Scientist: The target is a DUF6752 domain-containing protein from Nocardioides, possibly just one domain of it, and the binder is a 77-residue minibinder.

Target sequence: MAQLNRHNVREGLQRFGPVKLRIEVAKLAKRVAELEDEVQECRRDQHRLAELTDIVQELLVPLSRRDQAAVDEVLAKYTEQLG

Starting binder: SRRRRRRARRELMRRKVEAADRFLAEGFEIPAVQGEIERAAAAGESGEVLRRLQRELEALVERFWRDADELMRLLAQ

Here is the predicted structure of the unmutated complex.
């Protein structure tokens, strides 16, 4: 009967606890890496949009009027900025 | 969820950037092709060369306005 007490349920739970914690840490590390990738992509998109926003906003009215000459004029203004 | 909403916003932003880049590239190419036609005419190039360049310009302008419409549609969202 003393031998059955050595298979204490608490010891089993303590052993599962450290393993479960390692699994959760691994999940969090993977999630952090994914978030870091998402942030990098977002920063690139934000920079591209900032470069394009002034140009596109200036174009909205000429575009709605299908005014080719006005569009050409705006684009010429930004040629050196866009390369 | 917040993750799904953030992904959707990022995808829309990427589509806007891609549409704007495509539209702008075509917009800059139009005067380049127009200049090519002008120089070819001044140089006395054959009518076949000039007609080929004119067809190229017409196709480019058609794509330009198609992509302009797509860009305007995306920006309205």
């Amino acid at each position: 009967m003393a031998q059955l007490n050595r298979h204490n349920v608490r010891e089993g739970l303590q052993r599962f606890g450290p393993v479960k914690l390692r699994i959760e840490v691994a999940k969090l590390a993977k999630r952090v890496a994914e978030l870091e990738d998402e942030v990098q992509e977002c920063r690139r998109d934000q920079h591209r949009l900032a470069e394009l926003t002034d140009i596109v906003q200036e174009l909205l009215v000429p575009l709605s009027r299908r005014d080719q000459a006005a569009v050409d004029e705006v684009l010429a203004k930004y040629t050196e900025q866009l390369g | 969820s917040r993750r799904r909403r953030r992904r959707a916003r990022r995808e829309l932003m990427r589509r806007k950037v891609e549409a704007a880049d495509r539209f702008l590239a075509e917009g800059f190419e139009i005067p380049a092709v127009q200049g090519e036609i002008e120089r070819a005419a001044a140089a006395g190039e054959s009518g076949e060369v000039l007609r080929r360049l004119q067809r190229e310009l017409e196709a480019l302008v058609e794509r330009f306005w198609r992509d302009a419409d797509e860009l305007m549609r995306l920006l309205a969202q």

What is the site like?

Colleague: It is mostly helical. Charged target residues such as E38, E41, D45 and R48 lead into a hydrophobic stretch from L49 to L63. After a loop holding R66 and D67, the site continues through Q68, V71, D72, L75, T79 and L82. The binder meets it with two helices. All structures and binding effects here come from computation, not measurement.

Scientist: What does V17→W do, in the binder's first helix?

Colleague: It is a predicted loss. Valine rests against the target's R48, while the tryptophan candidate cannot be placed reliably. The indole ring is probably too bulky for that space. The starting design remains the current lead.

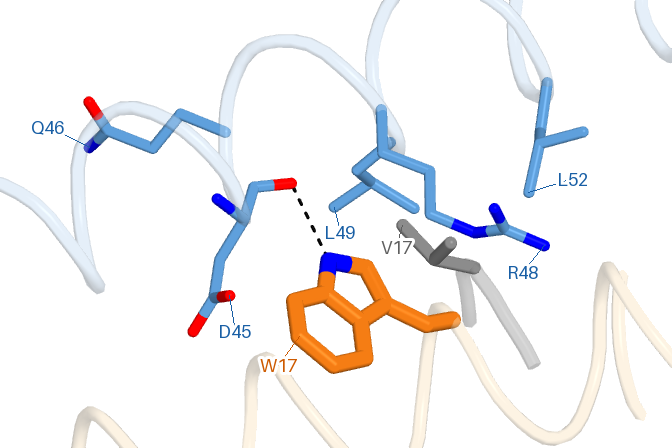
V17→W near target D45, R48, L49 and L52, with the old side chain gray, the new one orange and target residues blue. Dashes in these pictures mark polar contacts in a single prediction; the discussion ignores those that don't recur across predictions.

Scientist: And W65→Y, in the second helix?

Colleague: The modelled interface improves, and this becomes the current lead. Tyrosine keeps tryptophan's packing against target L63 and R66 and its hydrogen bond to Q68, but gives up packing against Q68 and V71. Elsewhere, binder I30 now meets Q68, binder F64 and A68 reach L63, and binder D69 loses its salt bridge to R66. The smaller ring may let its neighbours settle closer.

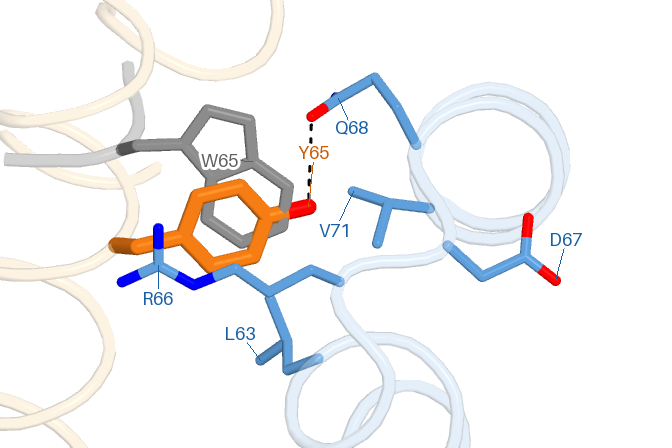
W65→Y with target L63, R66, Q68 and V71.

Scientist: Further along that helix, what about L75→F?

Colleague: It is predicted to be harmless, with no advantage, so it is not kept. Leucine touches target V56, and phenylalanine reaches L49 as well. Either hydrophobic side chain seems to suit this patch.

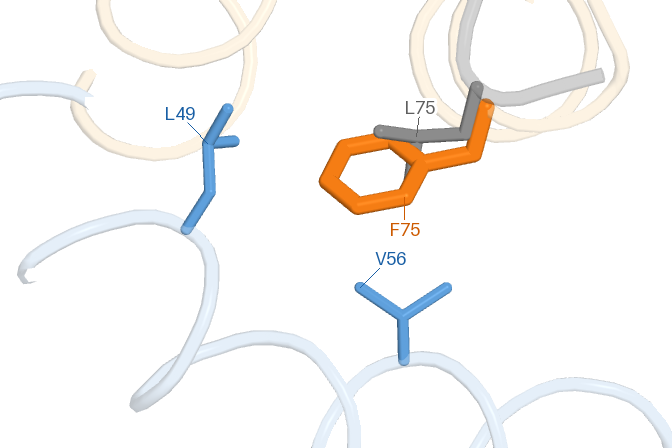
Binder edit L75→F beside target L49 and V56.

Scientist: How does M13→R fare in the first helix?

Colleague: Expected affinity hardly moves, and methionine stays. It lies against target D45 and Q46, whereas arginine lies against C42, D45 and L49, and binder R10 gains a salt bridge to E38. The new arginine forms no salt bridge with D45, which may be why its charge adds little.

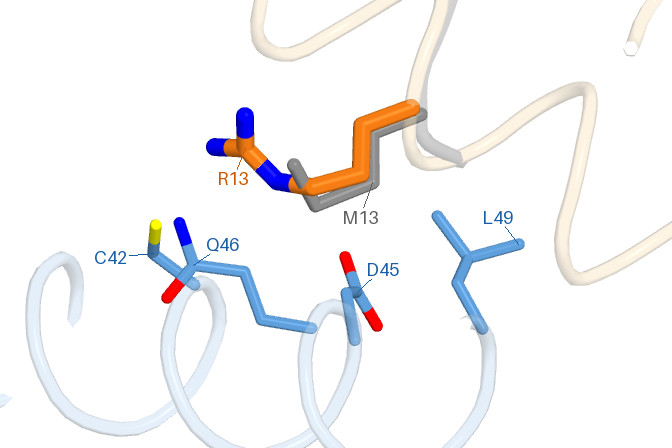
M13→R among target C42, D45, Q46 and L49.

Scientist: What comes of D21→E, two turns along?

Colleague: The prediction is essentially unchanged, as is the current lead. Both acids form a salt bridge with target R48, so the longer side chain appears to do the same job.

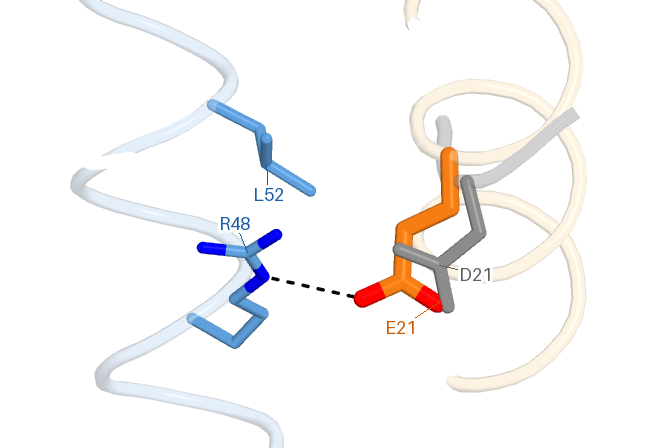
D21→E with target R48 and L52.

Scientist: And F28→H, later in that helix?

Colleague: That is a large predicted loss. Phenylalanine sits against target L75 and L82, and with histidine no dependable binding arrangement emerges. A more polar ring is probably a poor partner for those leucines.

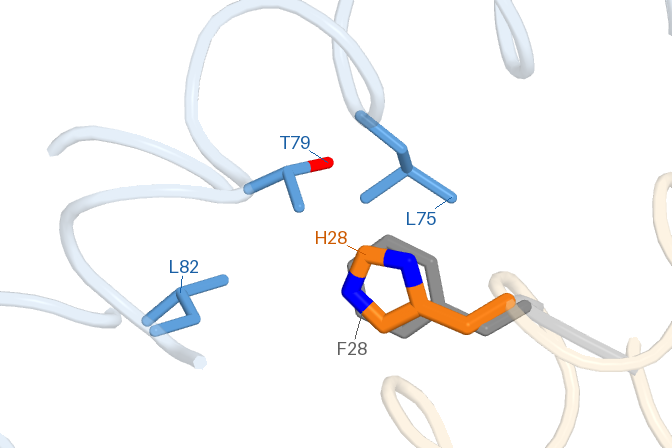
F28→H near target L75, T79 and L82.

Scientist: What about L24→Q, a turn earlier?

Colleague: It is expected to reduce affinity sharply. Leucine contacts target L52 and L82, spanning helical stretches on either side of the loop. The glutamine candidate's placement is uncertain, but burying an amide among leucines would likely leave its hydrogen bonding unsatisfied.

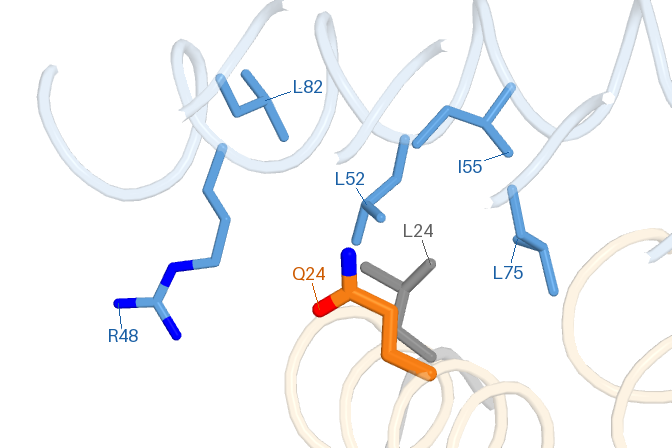
L24→Q with target L52, I55, L75 and L82.

Scientist: Between those positions, how does G27→E do?

Colleague: The modelled interface deteriorates badly. Glycine only grazes target D72 and L75, and the glutamate candidate has no trustworthy fit. There may be little room for a side chain, and an acid could also repel D72. None of these three polar replacements is kept.

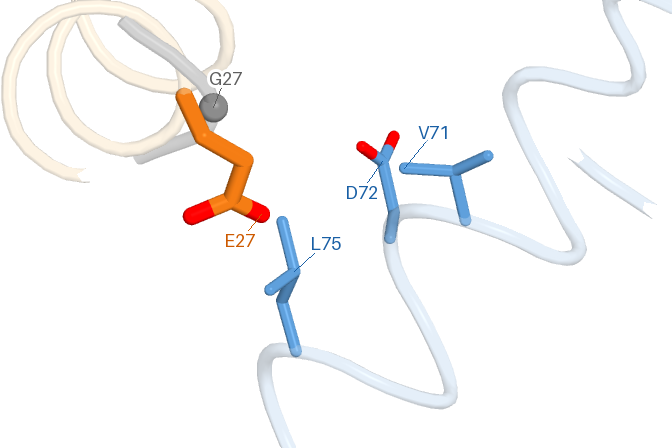
G27→E laid onto the earlier design's pose, beside target V71, D72 and L75.

Scientist: Returning to position 28, what does F28→L give?

Colleague: Neither a predicted gain nor a loss, so phenylalanine stays. Leucine holds on to target L75 but loses L82, while binder L24 picks up I55 and binder R10 pairs with E38. Set beside histidine, this suggests that hydrophobicity matters more here than having a ring.

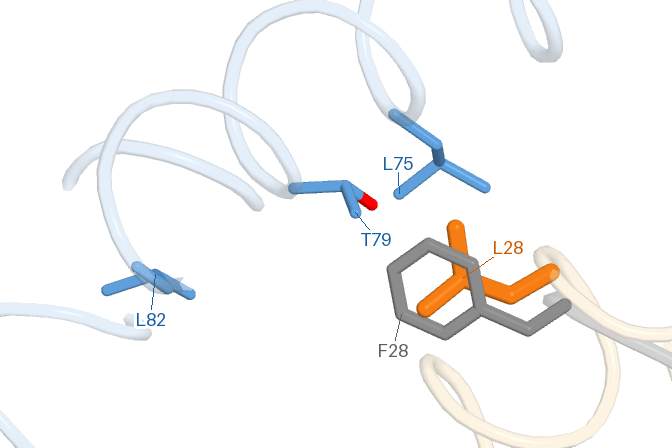
F28→L near target L75, T79 and L82.

Scientist: And back at position 17, V17→I?

Colleague: This edit is expected to enhance affinity, and it joins Y65 in the current lead. Just before the edit, valine touches target D45 and L49. Isoleucine keeps those and extends to R48 and L52. Its extra carbon plausibly fills a gap without tryptophan's bulk.

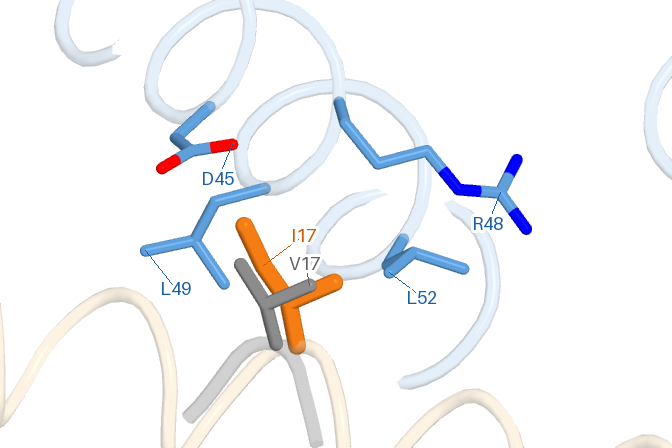
V17→I among target D45, R48, L49 and L52.

Scientist: What happens with M13→V + D21→E, on either side of it?

Colleague: Together they bring a predicted gain, and both are carried forward. Valine retains methionine's contacts with target D45 and L49 but drops Q46. Glutamate preserves the salt bridge to R48 and also leans on L52. D21→E alone was neutral, but that was before I17 arrived, and M13→V has no separate candidate, so neither edit can take the credit.

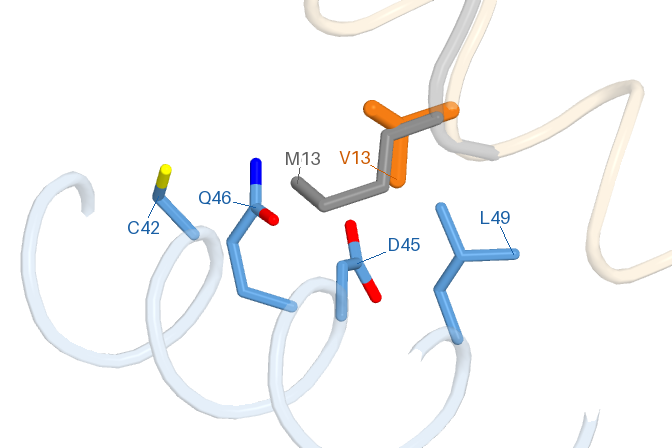
M13→V with target C42, D45, Q46 and L49.

Scientist: How about R14→F + P31→E, both in the first helix?

Colleague: The pair is predicted to be very harmful and is dropped. Binder R14 forms salt bridges with target E41 and D45, while P31 just brushes D72. The new contacts cannot be read with confidence. Phenylalanine cannot make those salt bridges, and glutamate may put like charges together, so either edit or both could be responsible.

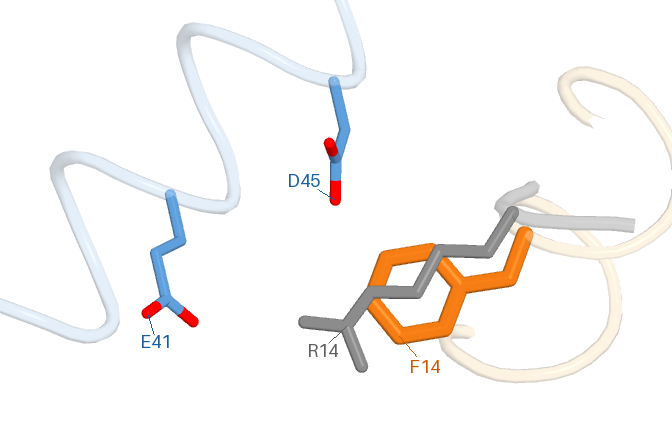
R14→F beside target E41 and D45.

Scientist: What does I17→Y do?

Colleague: Predicted affinity falls steeply, so isoleucine remains. It nestles among target D45, R48, L49 and L52, whereas the tyrosine candidate finds no convincing position. As with tryptophan, a large aromatic side chain seems to overfill this spot.

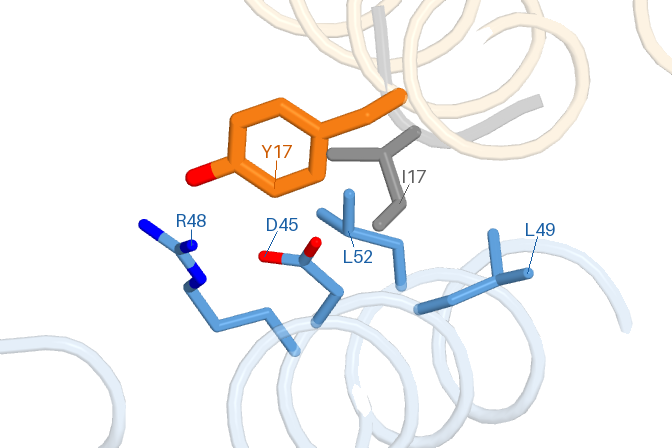
I17→Y among target D45, R48, L49 and L52.

Scientist: And E21→M + F64→I, one in each helix?

Colleague: They give a large predicted loss and are not kept. Binder E21 pairs with target R48 and touches L52, and binder F64 covers L63 and V71. How the edited binder would sit is unclear. Methionine removes the charge and isoleucine may not span the same surface as the ring, but their effects cannot be separated.

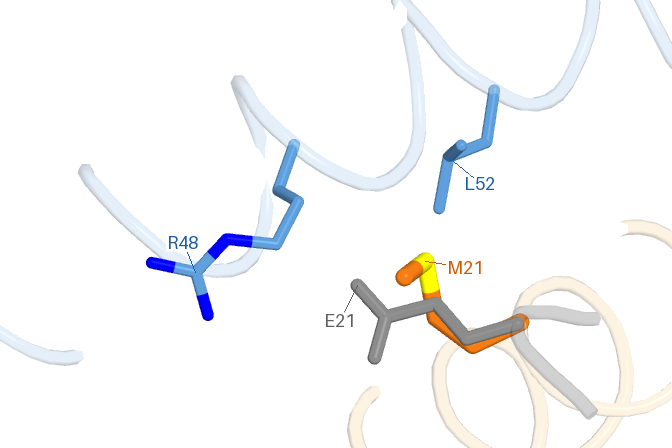
E21→M with target R48 and L52.

Scientist: In the second helix, what about V61→K?

Colleague: The modelled interface holds about level, and the current lead stands. Valine has no lasting contact with the target, while lysine reaches Q68. That touch is apparently too peripheral to matter.

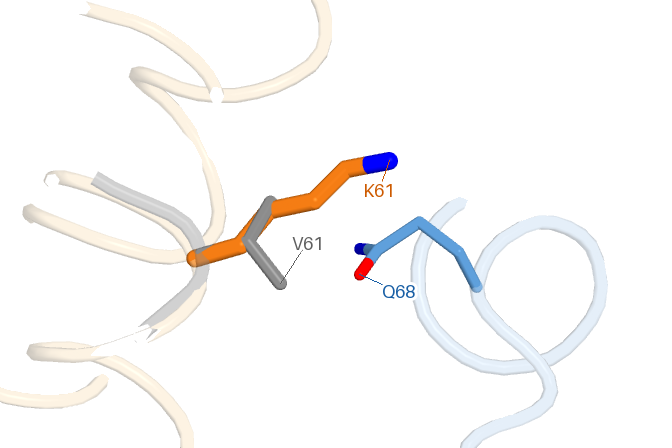
V61→K beside target Q68.

Scientist: How does E56→R fare, earlier in that helix?

Colleague: The charge reversal is predicted to be harmless, but offers no benefit and is not adopted. Neither side chain engages the target steadily, which fits the lack of effect.

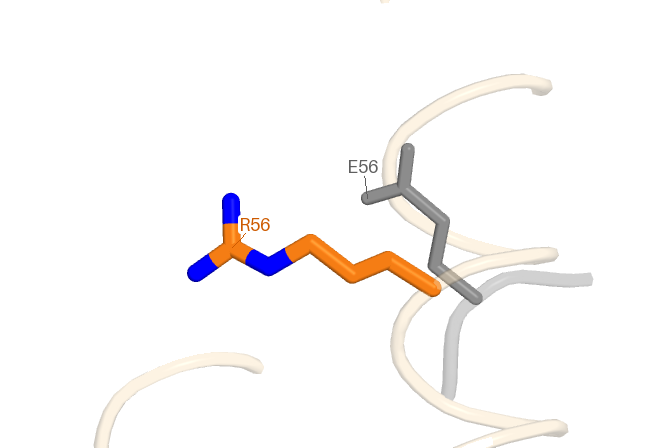
E56→R, with no target residue near enough to draw.

Scientist: And nearby, E58→I?

Colleague: It is expected to reduce affinity, so glutamate stays. Neither residue keeps any regular contact with the target, and the contacts therefore do not explain the result.

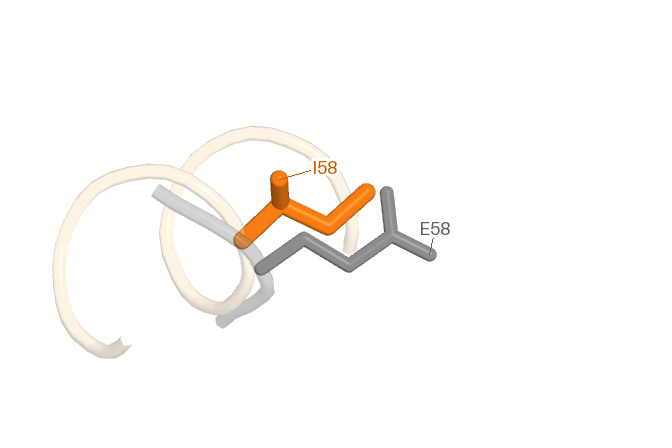
E58→I, with no target residue within drawing range.

Scientist: Which design comes out best overall?

Colleague: The one carrying M13→V + V17→I + D21→E + W65→Y. It shows a large predicted gain over the start, and its interface is modelled with confidence.

Final binder: SRRRRRRARRELVRRKIEAAERFLAEGFEIPAVQGEIERAAAAGESGEVLRRLQRELEALVERFYRDADELMRLLAQ

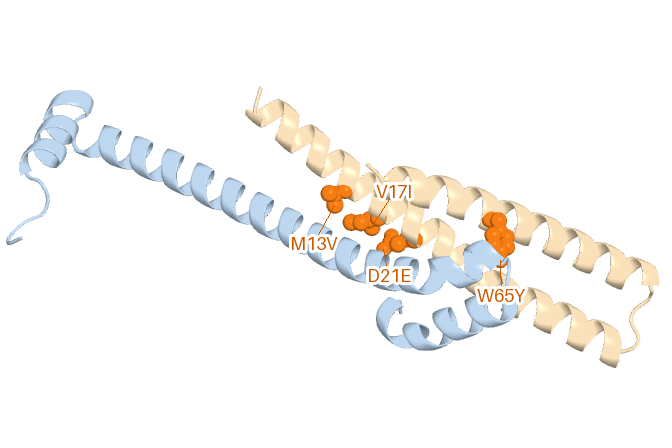
The final complex, with the target pale blue, the binder pale orange and side chains that differ from the start as orange spheres.

Scientist: So what does this target want from a binder?

Colleague: The predictions favor a hydrophobic face with matched charges beside it. On the binder's first helix, that means a medium-sized aliphatic residue at 17, preferably isoleucine, against target D45, R48, L49 and L52. It also means leucine at 24 and phenylalanine or leucine at 28, facing the patch around target L75 and L82. The best design sets basic R10 and R14 against the target's acidic E41 and D45 region, and acidic E21 against R48, with V13 alongside, though their individual contributions are not established.

On the second helix, tyrosine is favored over tryptophan at 65, where it meets target L63 and R66 and hydrogen-bonds to Q68. Binder F64, A68, L71, M72 and L75 supply nonpolar cover for target V56, L60, L63 and V71.

The predictions argue against large aromatics at binder position 17, polar replacements at 24 or 28, and glutamate in place of G27. They also disfavor R14→F + P31→E, E21→M + F64→I and, for unclear reasons, E58→I. Merely adding a contact, as at 61 or 75, does not ensure a predicted gain.